Designing a nanobody against a PDEase domain-containing protein from Naviculales

Target, a PDEase domain-containing protein from Naviculales: MQHWHVYRKWNEKFFRECYKAYQDGRAEQNPVDGWYKGEIGFFDFYIIPLAKKLKECGVFGKSSDEYLNYAMTNRKEWERRGEEVVAEMVQSFHSKE

Starting nanobody binder, numbered sequentially along its chain: QVQLQESGGGLVQAGGSLRLSCAASGNPFGIIKMGWYRQAPGKEREFVAGIIGRYKLYADSVKGRFTISRDNAKNTVYLQMNSLKPEDTAVYYCAAFDYLDGEDYWGQGTQVTVSS

Co-folded model of the target and the binder:
């Protein structure tokens, strides 16, 4: 798990990929309405539970702690800014067209 | 450190079906995108289908014929290929993106041959 700026970069890359596919008729689902809550669910039901299990097992030592800390920090920042981020990504996508 | 292993390729007659599987092993914990690419002799590798979270994406040439799905518990992606055509003949490569390290991983490929 990487800190917020790296997370933002990959998040934007994948949003653009899904949104372009939808606009081109290559995907059935429009990501705009579901992206914010989808990322909340990704953190809550996948990444954070996994990071906690890895910490409990001690598989990565201090790296296990860092994965959990980054995941929790990014989850908090996404909750705070995620809707704004999605809106910015939509505007950015259409400005380049 | 993710290893991808494809299976399910083979020879099939036009109009037939195949199901490809790609299992991820090693440390697959951060895989948030998986998909399939293909490369026919003398051509560039091209995107076939991908799954990013709950979003499924297809190339125009396979939409309606191919279906991608993923079993998160097994870290395995599937490609159901129906109504196969000779032009679907290619080596099919599994690809995955690991969110934790920011790296793309590729399988060795599996041959799909569709005869007339």
């Amino acid at each position: 798990m990487q800190h917020w700026h790296v997370y933002r970069k990959w998040n934007e890359k994948f949003f653009r990929e899904c949104y372009k596919a939808y606009q081109d008729g290559r995907a059935e689902q429009n990501p705009v309405d579901g992206w914010y809550k989808g990322e909340i669910g990704f953190f809550d039901f996948y990444i954070i539970p996994l990071a906690k299990k890895l910490k409990e097992c001690g598989v990565f030592g201090k790296s296990s702690d860092e994965y959990l800390n980054y995941a929790m920090t990014n989850r908090k920042e996404w909750e705070r800014r995620g809707e704004e981020v999605v809106a910015e990504m939509v505007q950015s996508f259409h400005s380049k067209e | 450190q993710v290893q991808l292993q494809e299976s399910g390729g083979g020879l099939v007659q036009a109009g037939g079906s195949l199901r490809l599987s790609c299992a991820a092993s090693g440390n697959p914990f951060g895989i948030i995108k998986m998909g399939w690419y293909r490369q026919a002799p003398g051509k560039e590798r091209e995107f076939v289908a991908g799954i990013i979270g709950r979003y499924k994406l297809y190339a125009d040439s396979v939409k309606g014929r191919f279906t991608i799905s993923r079993d998160n518990a097994k870290n395995t992606v599937y490609l159901q290929m129906n109504s196969l055509k000779p032009e679907d003949t290619a080596v099919y490569y599994c690809a995955a993106f690991d969110y934790l390290d920011g790296e793309d991983y590729w399988g060795q490929g599996t041959q799909v041959t569709v005869s007339s």

All structures and outcomes here are computed predictions, with no binding measurements behind them.

1. Problem: What happens when the binder takes Ile31Trp in CDR1 and Phe97Glu in CDR3? Solution: Together the swaps are predicted to be harmless. Ile31 only grazes target Tyr46, and Trp31 finds no lasting partner. Phe97 rests against target Trp10 and Phe14, while Glu97 keeps Phe14 and trades Trp10 for a salt bridge to Lys13. The charge pair may offset the lost aromatic contact, but neither swap is tested alone. The parent sequence stays.

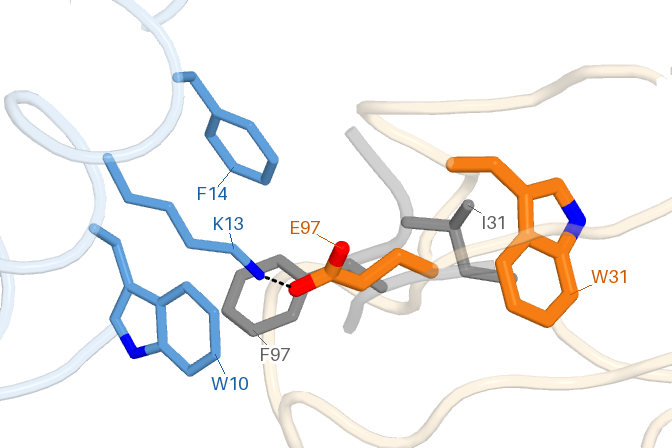
Phe97Glu and Ile31Trp with target Trp10, Lys13 and Phe14, showing old side chains in gray, new ones in orange and target residues in blue. Here and below, any dashes link polar atoms that lie close in one sampled model; the discussion ignores those that don't recur across predictions.

2. Problem: Does Arg54Ile in CDR2 matter? Solution: The predicted effect is neutral, and the parent sequence is unchanged. Arg54 brushes target Gln29 and Gly34, and Ile54 brushes only Gln29. So marginal a position probably has little use for the charge.

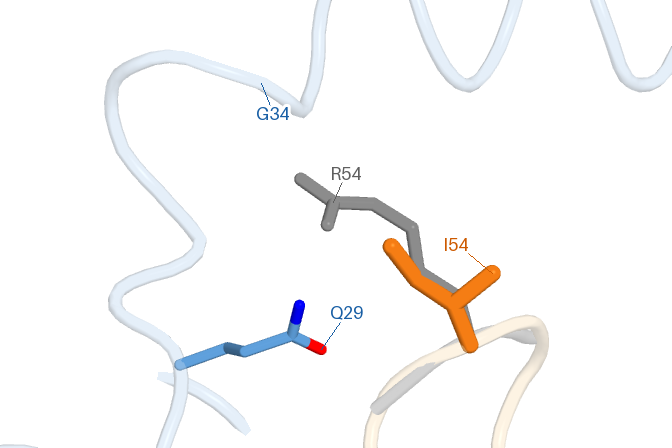
Arg54Ile beside target Gln29 and Gly34.

3. Problem: What does Tyr55Gly do next door? Solution: It is predicted to be very harmful and is dropped. Tyr55 nestles among target Cys18, Gln29, Pro31 and Trp35, whereas the glycine design cannot be placed reliably on the target. Removing the ring probably takes away an anchor, and glycine may also loosen the loop.

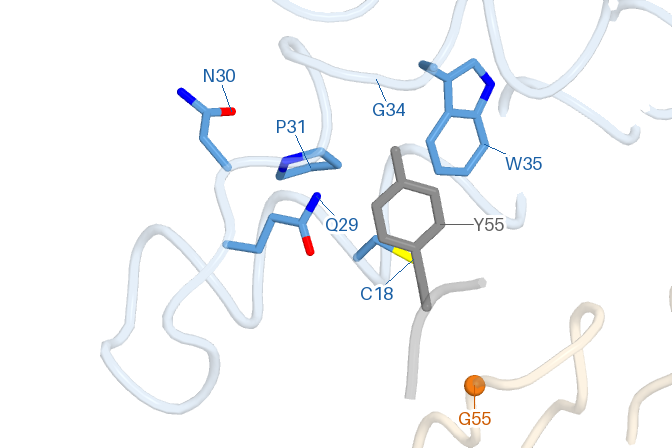
Tyr55Gly with target Cys18, Gln29, Pro31 and Trp35.

4. Problem: How does Gly53Arg in CDR2 fare? Solution: This swap is predicted to be helpful and enters the parent sequence. Gly53 has no consistent contact with the target. Arg53 forms a salt bridge with target Glu39 and leans on Phe42. Arginine's long stem and positive tip seem well suited to a spot where an aromatic ring sits beside an acid.

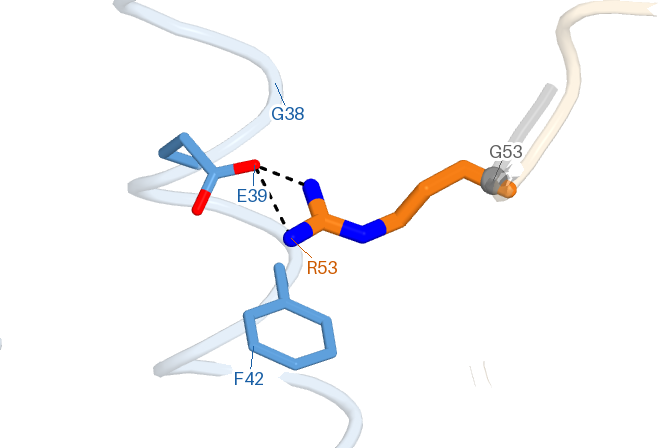
Gly53Arg near target Gly38, Glu39 and Phe42.

5. Problem: What about Arg53Ser at the same position? Solution: The prediction is harmful, so arginine stays. Serine loses both target Glu39 and Phe42 and gains nothing steady in return. Like glycine, it appears too short to reach them.

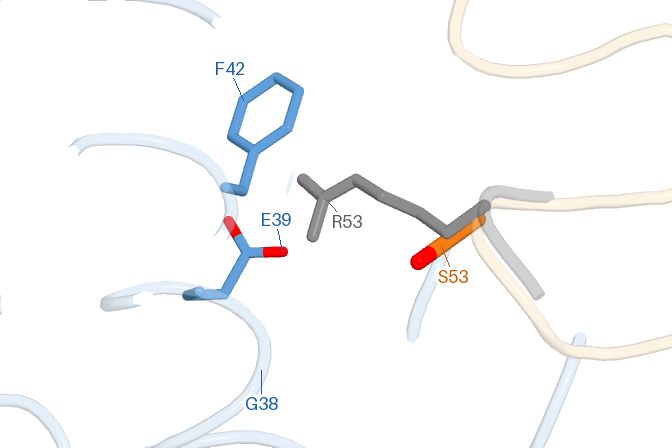
Arg53Ser near target Gly38, Glu39 and Phe42.

6. Problem: How does CDR1 respond to Ile32Val? Solution: The swap is predicted to be harmless, and the parent sequence keeps isoleucine. Both side chains sit against target Phe14 and Phe42. Valine is a carbon smaller but still branched and nonpolar, which seems enough for these rings.

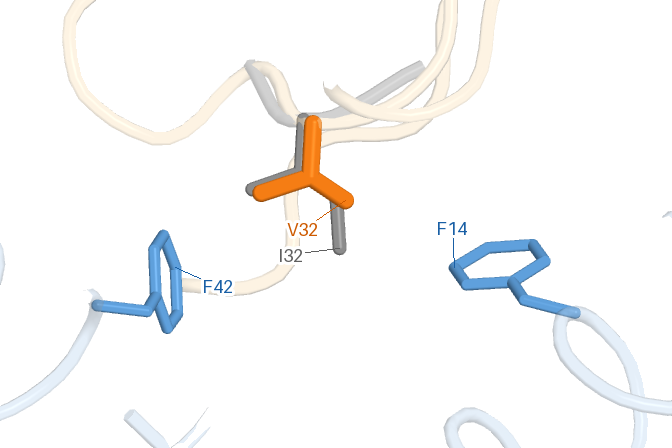
Ile32Val with target Phe14 and Phe42.

7. Problem: What comes of Phe29Pro in CDR1? Solution: Little change is predicted, and the swap is not kept. Phe29 touches target Leu50 in this parent sequence. Pro29 does too, and adds a hydrogen bond from its backbone to target Tyr46. An aromatic ring looks optional here.

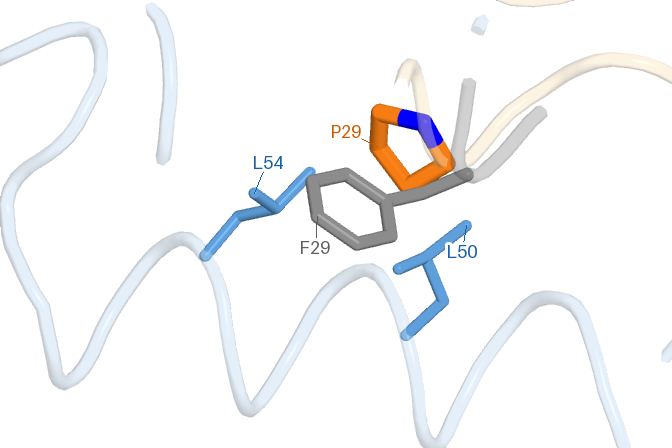
Phe29Pro with target Leu50 and Leu54.

8. Problem: Does Asp101Ser in CDR3 make a difference? Solution: It is predicted to be neutral, leaving the parent sequence as it is. Aspartate and serine each just skim target Gln2, so the negative charge probably contributes little.

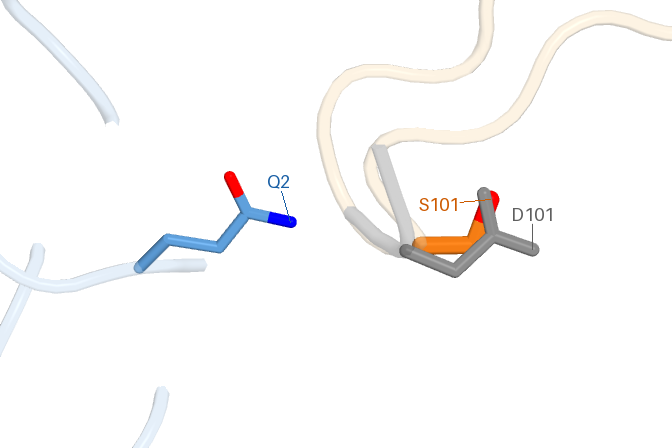
Asp101Ser beside target Gln2.

9. Problem: How does Arg53Phe compare? Solution: This design is predicted to be harmless, and arginine remains. Phe53 gives up the salt bridge but lies against target Glu39 and Phe42 and also reaches Trp10 and Trp35. Broader aromatic packing plausibly makes up for the charge pair, suggesting that this site can be filled in more than one way.

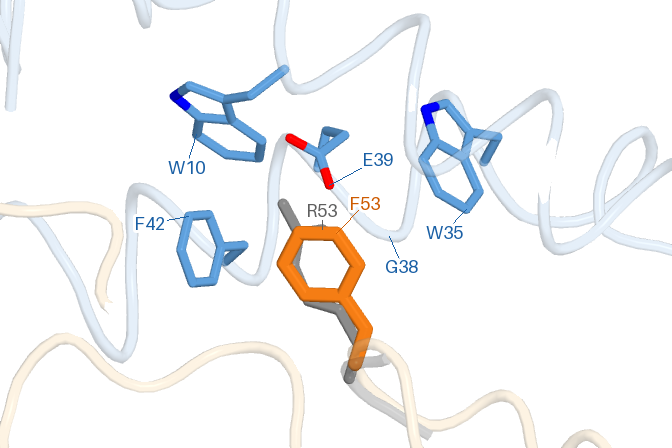
Arg53Phe among target Trp10, Trp35, Glu39 and Phe42.

10. Problem: What follows from combining Tyr55Asn and Phe97Tyr? Solution: The pair is predicted to be harmful and is set aside. Asn55 keeps target Cys18 but loses Gln29, Pro31 and Trp35. Tyr97 holds Phe14 but loses Trp10, while binder Phe29 picks up target Ala51. Losing the ring at 55 fits design 3, though either swap could contribute.

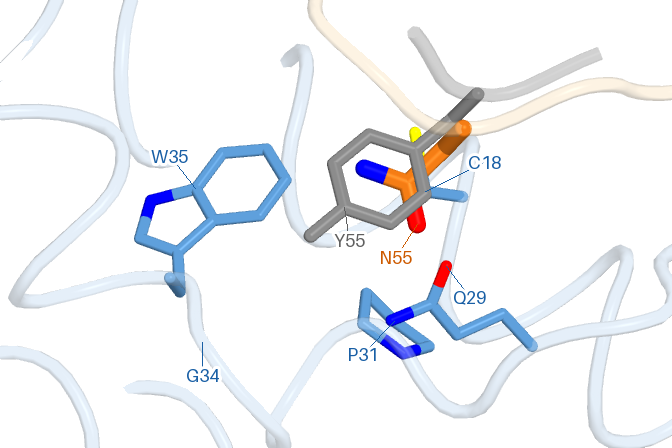
Tyr55Asn with target Cys18, Gln29, Pro31 and Trp35.

11. Problem: What is the effect of Phe29Leu? Solution: No real change is predicted, so the parent sequence stands. Leu29 preserves phenylalanine's contact with target Leu50 and adds a backbone hydrogen bond to Tyr46. Elsewhere, the backbone of binder Leu100 loses its hydrogen bond to target Gln2. Again, a smaller nonpolar residue seems to serve.

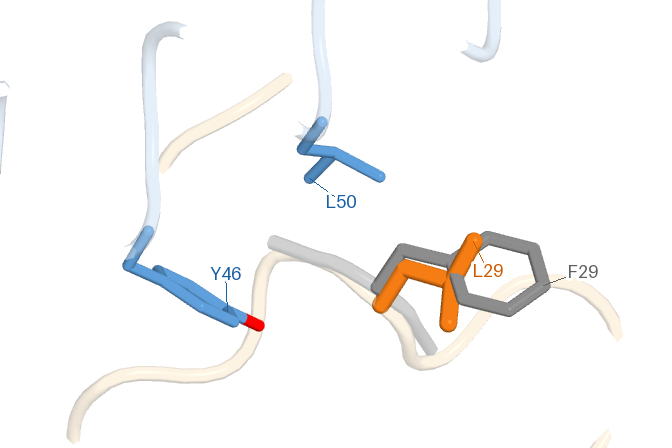
Phe29Leu with target Tyr46 and Leu50.

12. Problem: How do Tyr55Asp in CDR2 and Tyr99Val in CDR3 work together? Solution: They are predicted to be very harmful, and neither is kept. Asp55 retains only target Cys18, and binder Tyr58 loses its backbone hydrogen bond with target Arg26. Val99 keeps tyrosine's contacts with target Phe42 and Ile47, adding Trp10 and a backbone hydrogen bond with Met1. Binder Ile32 also gains target Tyr46. A short, charged residue in the largely nonpolar pocket at 55 is the likelier cause, although the swaps are not separated.

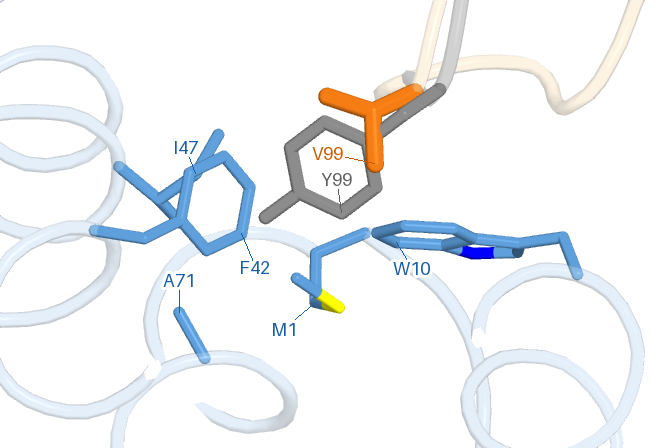
Tyr99Val with target Met1, Trp10, Phe42 and Ile47.

13. Problem: What does Phe97Trp do in CDR3? Solution: It is predicted to be helpful and joins the parent sequence. Tryptophan meets the same target residues as phenylalanine, Trp10 and Phe14, while binder Leu100 loses its backbone hydrogen bond to target Gln2. The contacts alone do not explain the gain, but the larger ring system may cover this aromatic patch more fully.

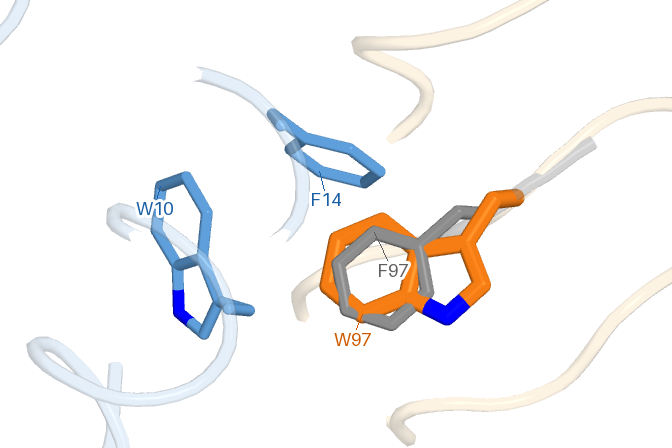
Phe97Trp with target Trp10 and Phe14.

14. Problem: How does Phe29Pro behave with Trp97 in place? Solution: It is again predicted to be harmless and is not adopted. Here Phe29 has both the backbone hydrogen bond to target Tyr46 and the Leu50 contact. Proline keeps only the bond, while the backbone of binder Ile31 also bonds to Tyr46. The Leu50 contact appears replaceable.

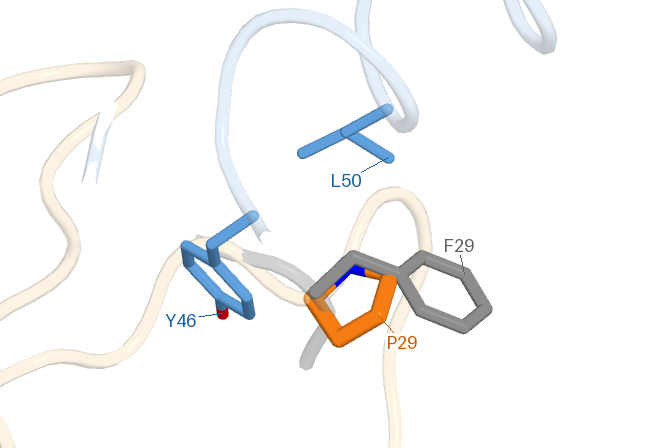
Phe29Pro with target Tyr46 and Leu50.

15. Problem: What happens with Leu57Ala in CDR2 and Tyr99Ser in CDR3? Solution: The combination is predicted to be harmful and is dropped. Leu57 lies along target Glu17, Cys18 and Ala21, whereas alanine merely grazes Ala21, Arg26 and Ala27. Tyr99 now touches target Met1, Trp10, Ile47 and Tyr67, and serine keeps only Trp10. Binder Asp60 and Lys63 let go of target Arg26, and Lys63 of Gly25. New contacts, from binder Phe29 to target Ala51 and Leu54 and from binder Asn72 to target Tyr46, apparently cannot compensate. Either shortened side chain could be responsible.

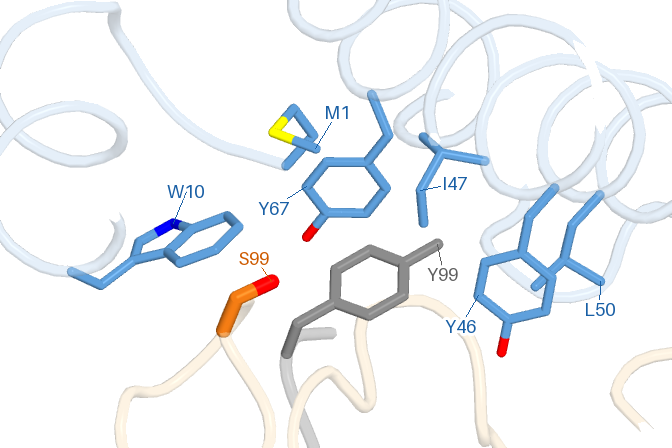
Tyr99Ser with target Met1, Trp10, Ile47 and Tyr67.

16. Problem: What about the adjacent CDR2 swaps Ile52Tyr and Arg53Tyr? Solution: This design is predicted to be very harmful, and the parent sequence holds. Ile52 fits against target Phe14, Glu17 and Cys18, and Arg53 engages Glu39 and Phe42, but the design with both tyrosines yields no trustworthy binding arrangement. Since 53 tolerates phenylalanine, crowding at 52 is a reasonable guess, though the added hydroxyl at 53 could also matter.

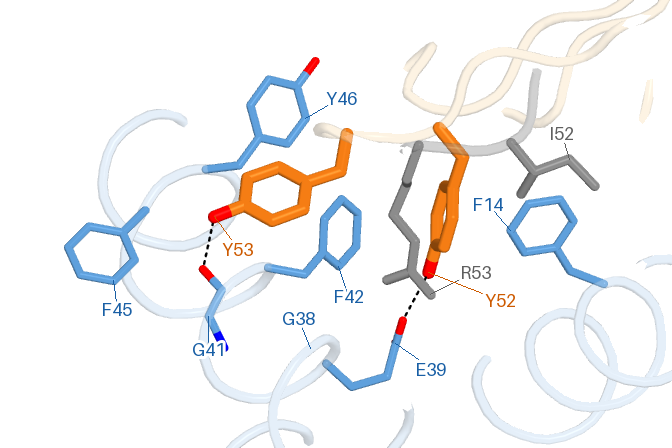
Ile52Tyr and Arg53Tyr with target Phe14, Glu39, Phe42 and Tyr46.

17. Problem: How does Tyr99Ile fare? Solution: The swap is predicted to be neutral, and tyrosine stays. Ile99 keeps target Trp10 and Ile47 and exchanges Met1 and Tyr67 for Phe42, while binder Ile32 gains target Tyr46. This greasy patch seems to accept a branched side chain as readily as a ring.

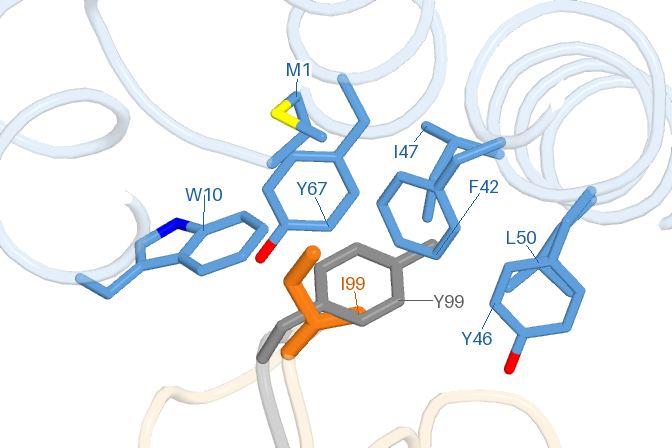
Tyr99Ile with target Met1, Trp10, Phe42, Ile47 and Tyr67.

18. Problem: What results from Phe29Leu together with Lys56Leu in CDR2? Solution: The pair is predicted to be helpful, and both swaps enter the parent sequence. Leu29 keeps the backbone hydrogen bond to target Tyr46 and the Leu50 contact. Leu56, like lysine, only skims target Arg26 and Ala27. Elsewhere, binder Ile32 and Tyr99 gain target Tyr46, and binder Leu100 gains target Leu54. That extra packing may help, as may removing a positive charge near Arg26. Phe29Leu alone is neutral in an earlier parent sequence, but Lys56Leu is never tested alone, so the credit goes to the pair.

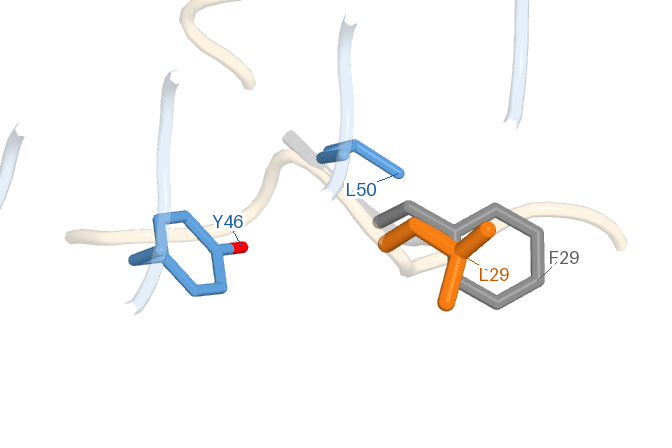
Phe29Leu with target Tyr46 and Leu50.

The best design overall is design 18, which carries Phe29Leu, Gly53Arg, Lys56Leu and Phe97Trp. It is predicted to be a large improvement on the start, with a confidently modelled interface.

Final binder: QVQLQESGGGLVQAGGSLRLSCAASGNPLGIIKMGWYRQAPGKEREFVAGIIRRYLLYADSVKGRFTISRDNAKNTVYLQMNSLKPEDTAVYYCAAWDYLDGEDYWGQGTQVTVSS

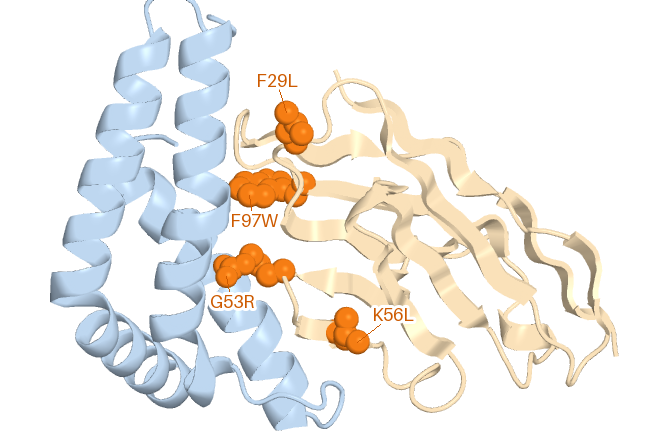
The whole final complex, with the target in pale blue, the binder in pale orange and side chains that differ from the start as orange spheres.

For this target, the predictions favor a binder that covers its aromatic, nonpolar helical surface and meets the nearby acids. In CDR2, they favor Tyr55 in the pocket of target Cys18, Gln29, Pro31 and Trp35. Position 53 does well with arginine, or about equally with phenylalanine, reaching target Glu39 and Phe42. Binder Ile52 and Leu57 line target Glu17 and Cys18, Lys33 pairs with Glu17, and the Tyr58 backbone bonds to target Arg26.

In CDR3, the predictions favor tryptophan at 97 against target Trp10 and Phe14, and tyrosine or isoleucine at 99 near Trp10 and Ile47. In CDR1, isoleucine or valine suits 32, and 29 accepts phenylalanine, proline or leucine, with the Leu29 and Leu56 pair preferred. Positions 54 and 101 look permissive. The predictions argue against replacing Tyr55 with something small, leaving 53 too short to reach the target, trimming 57 and 99 together, or placing tyrosines at both 52 and 53.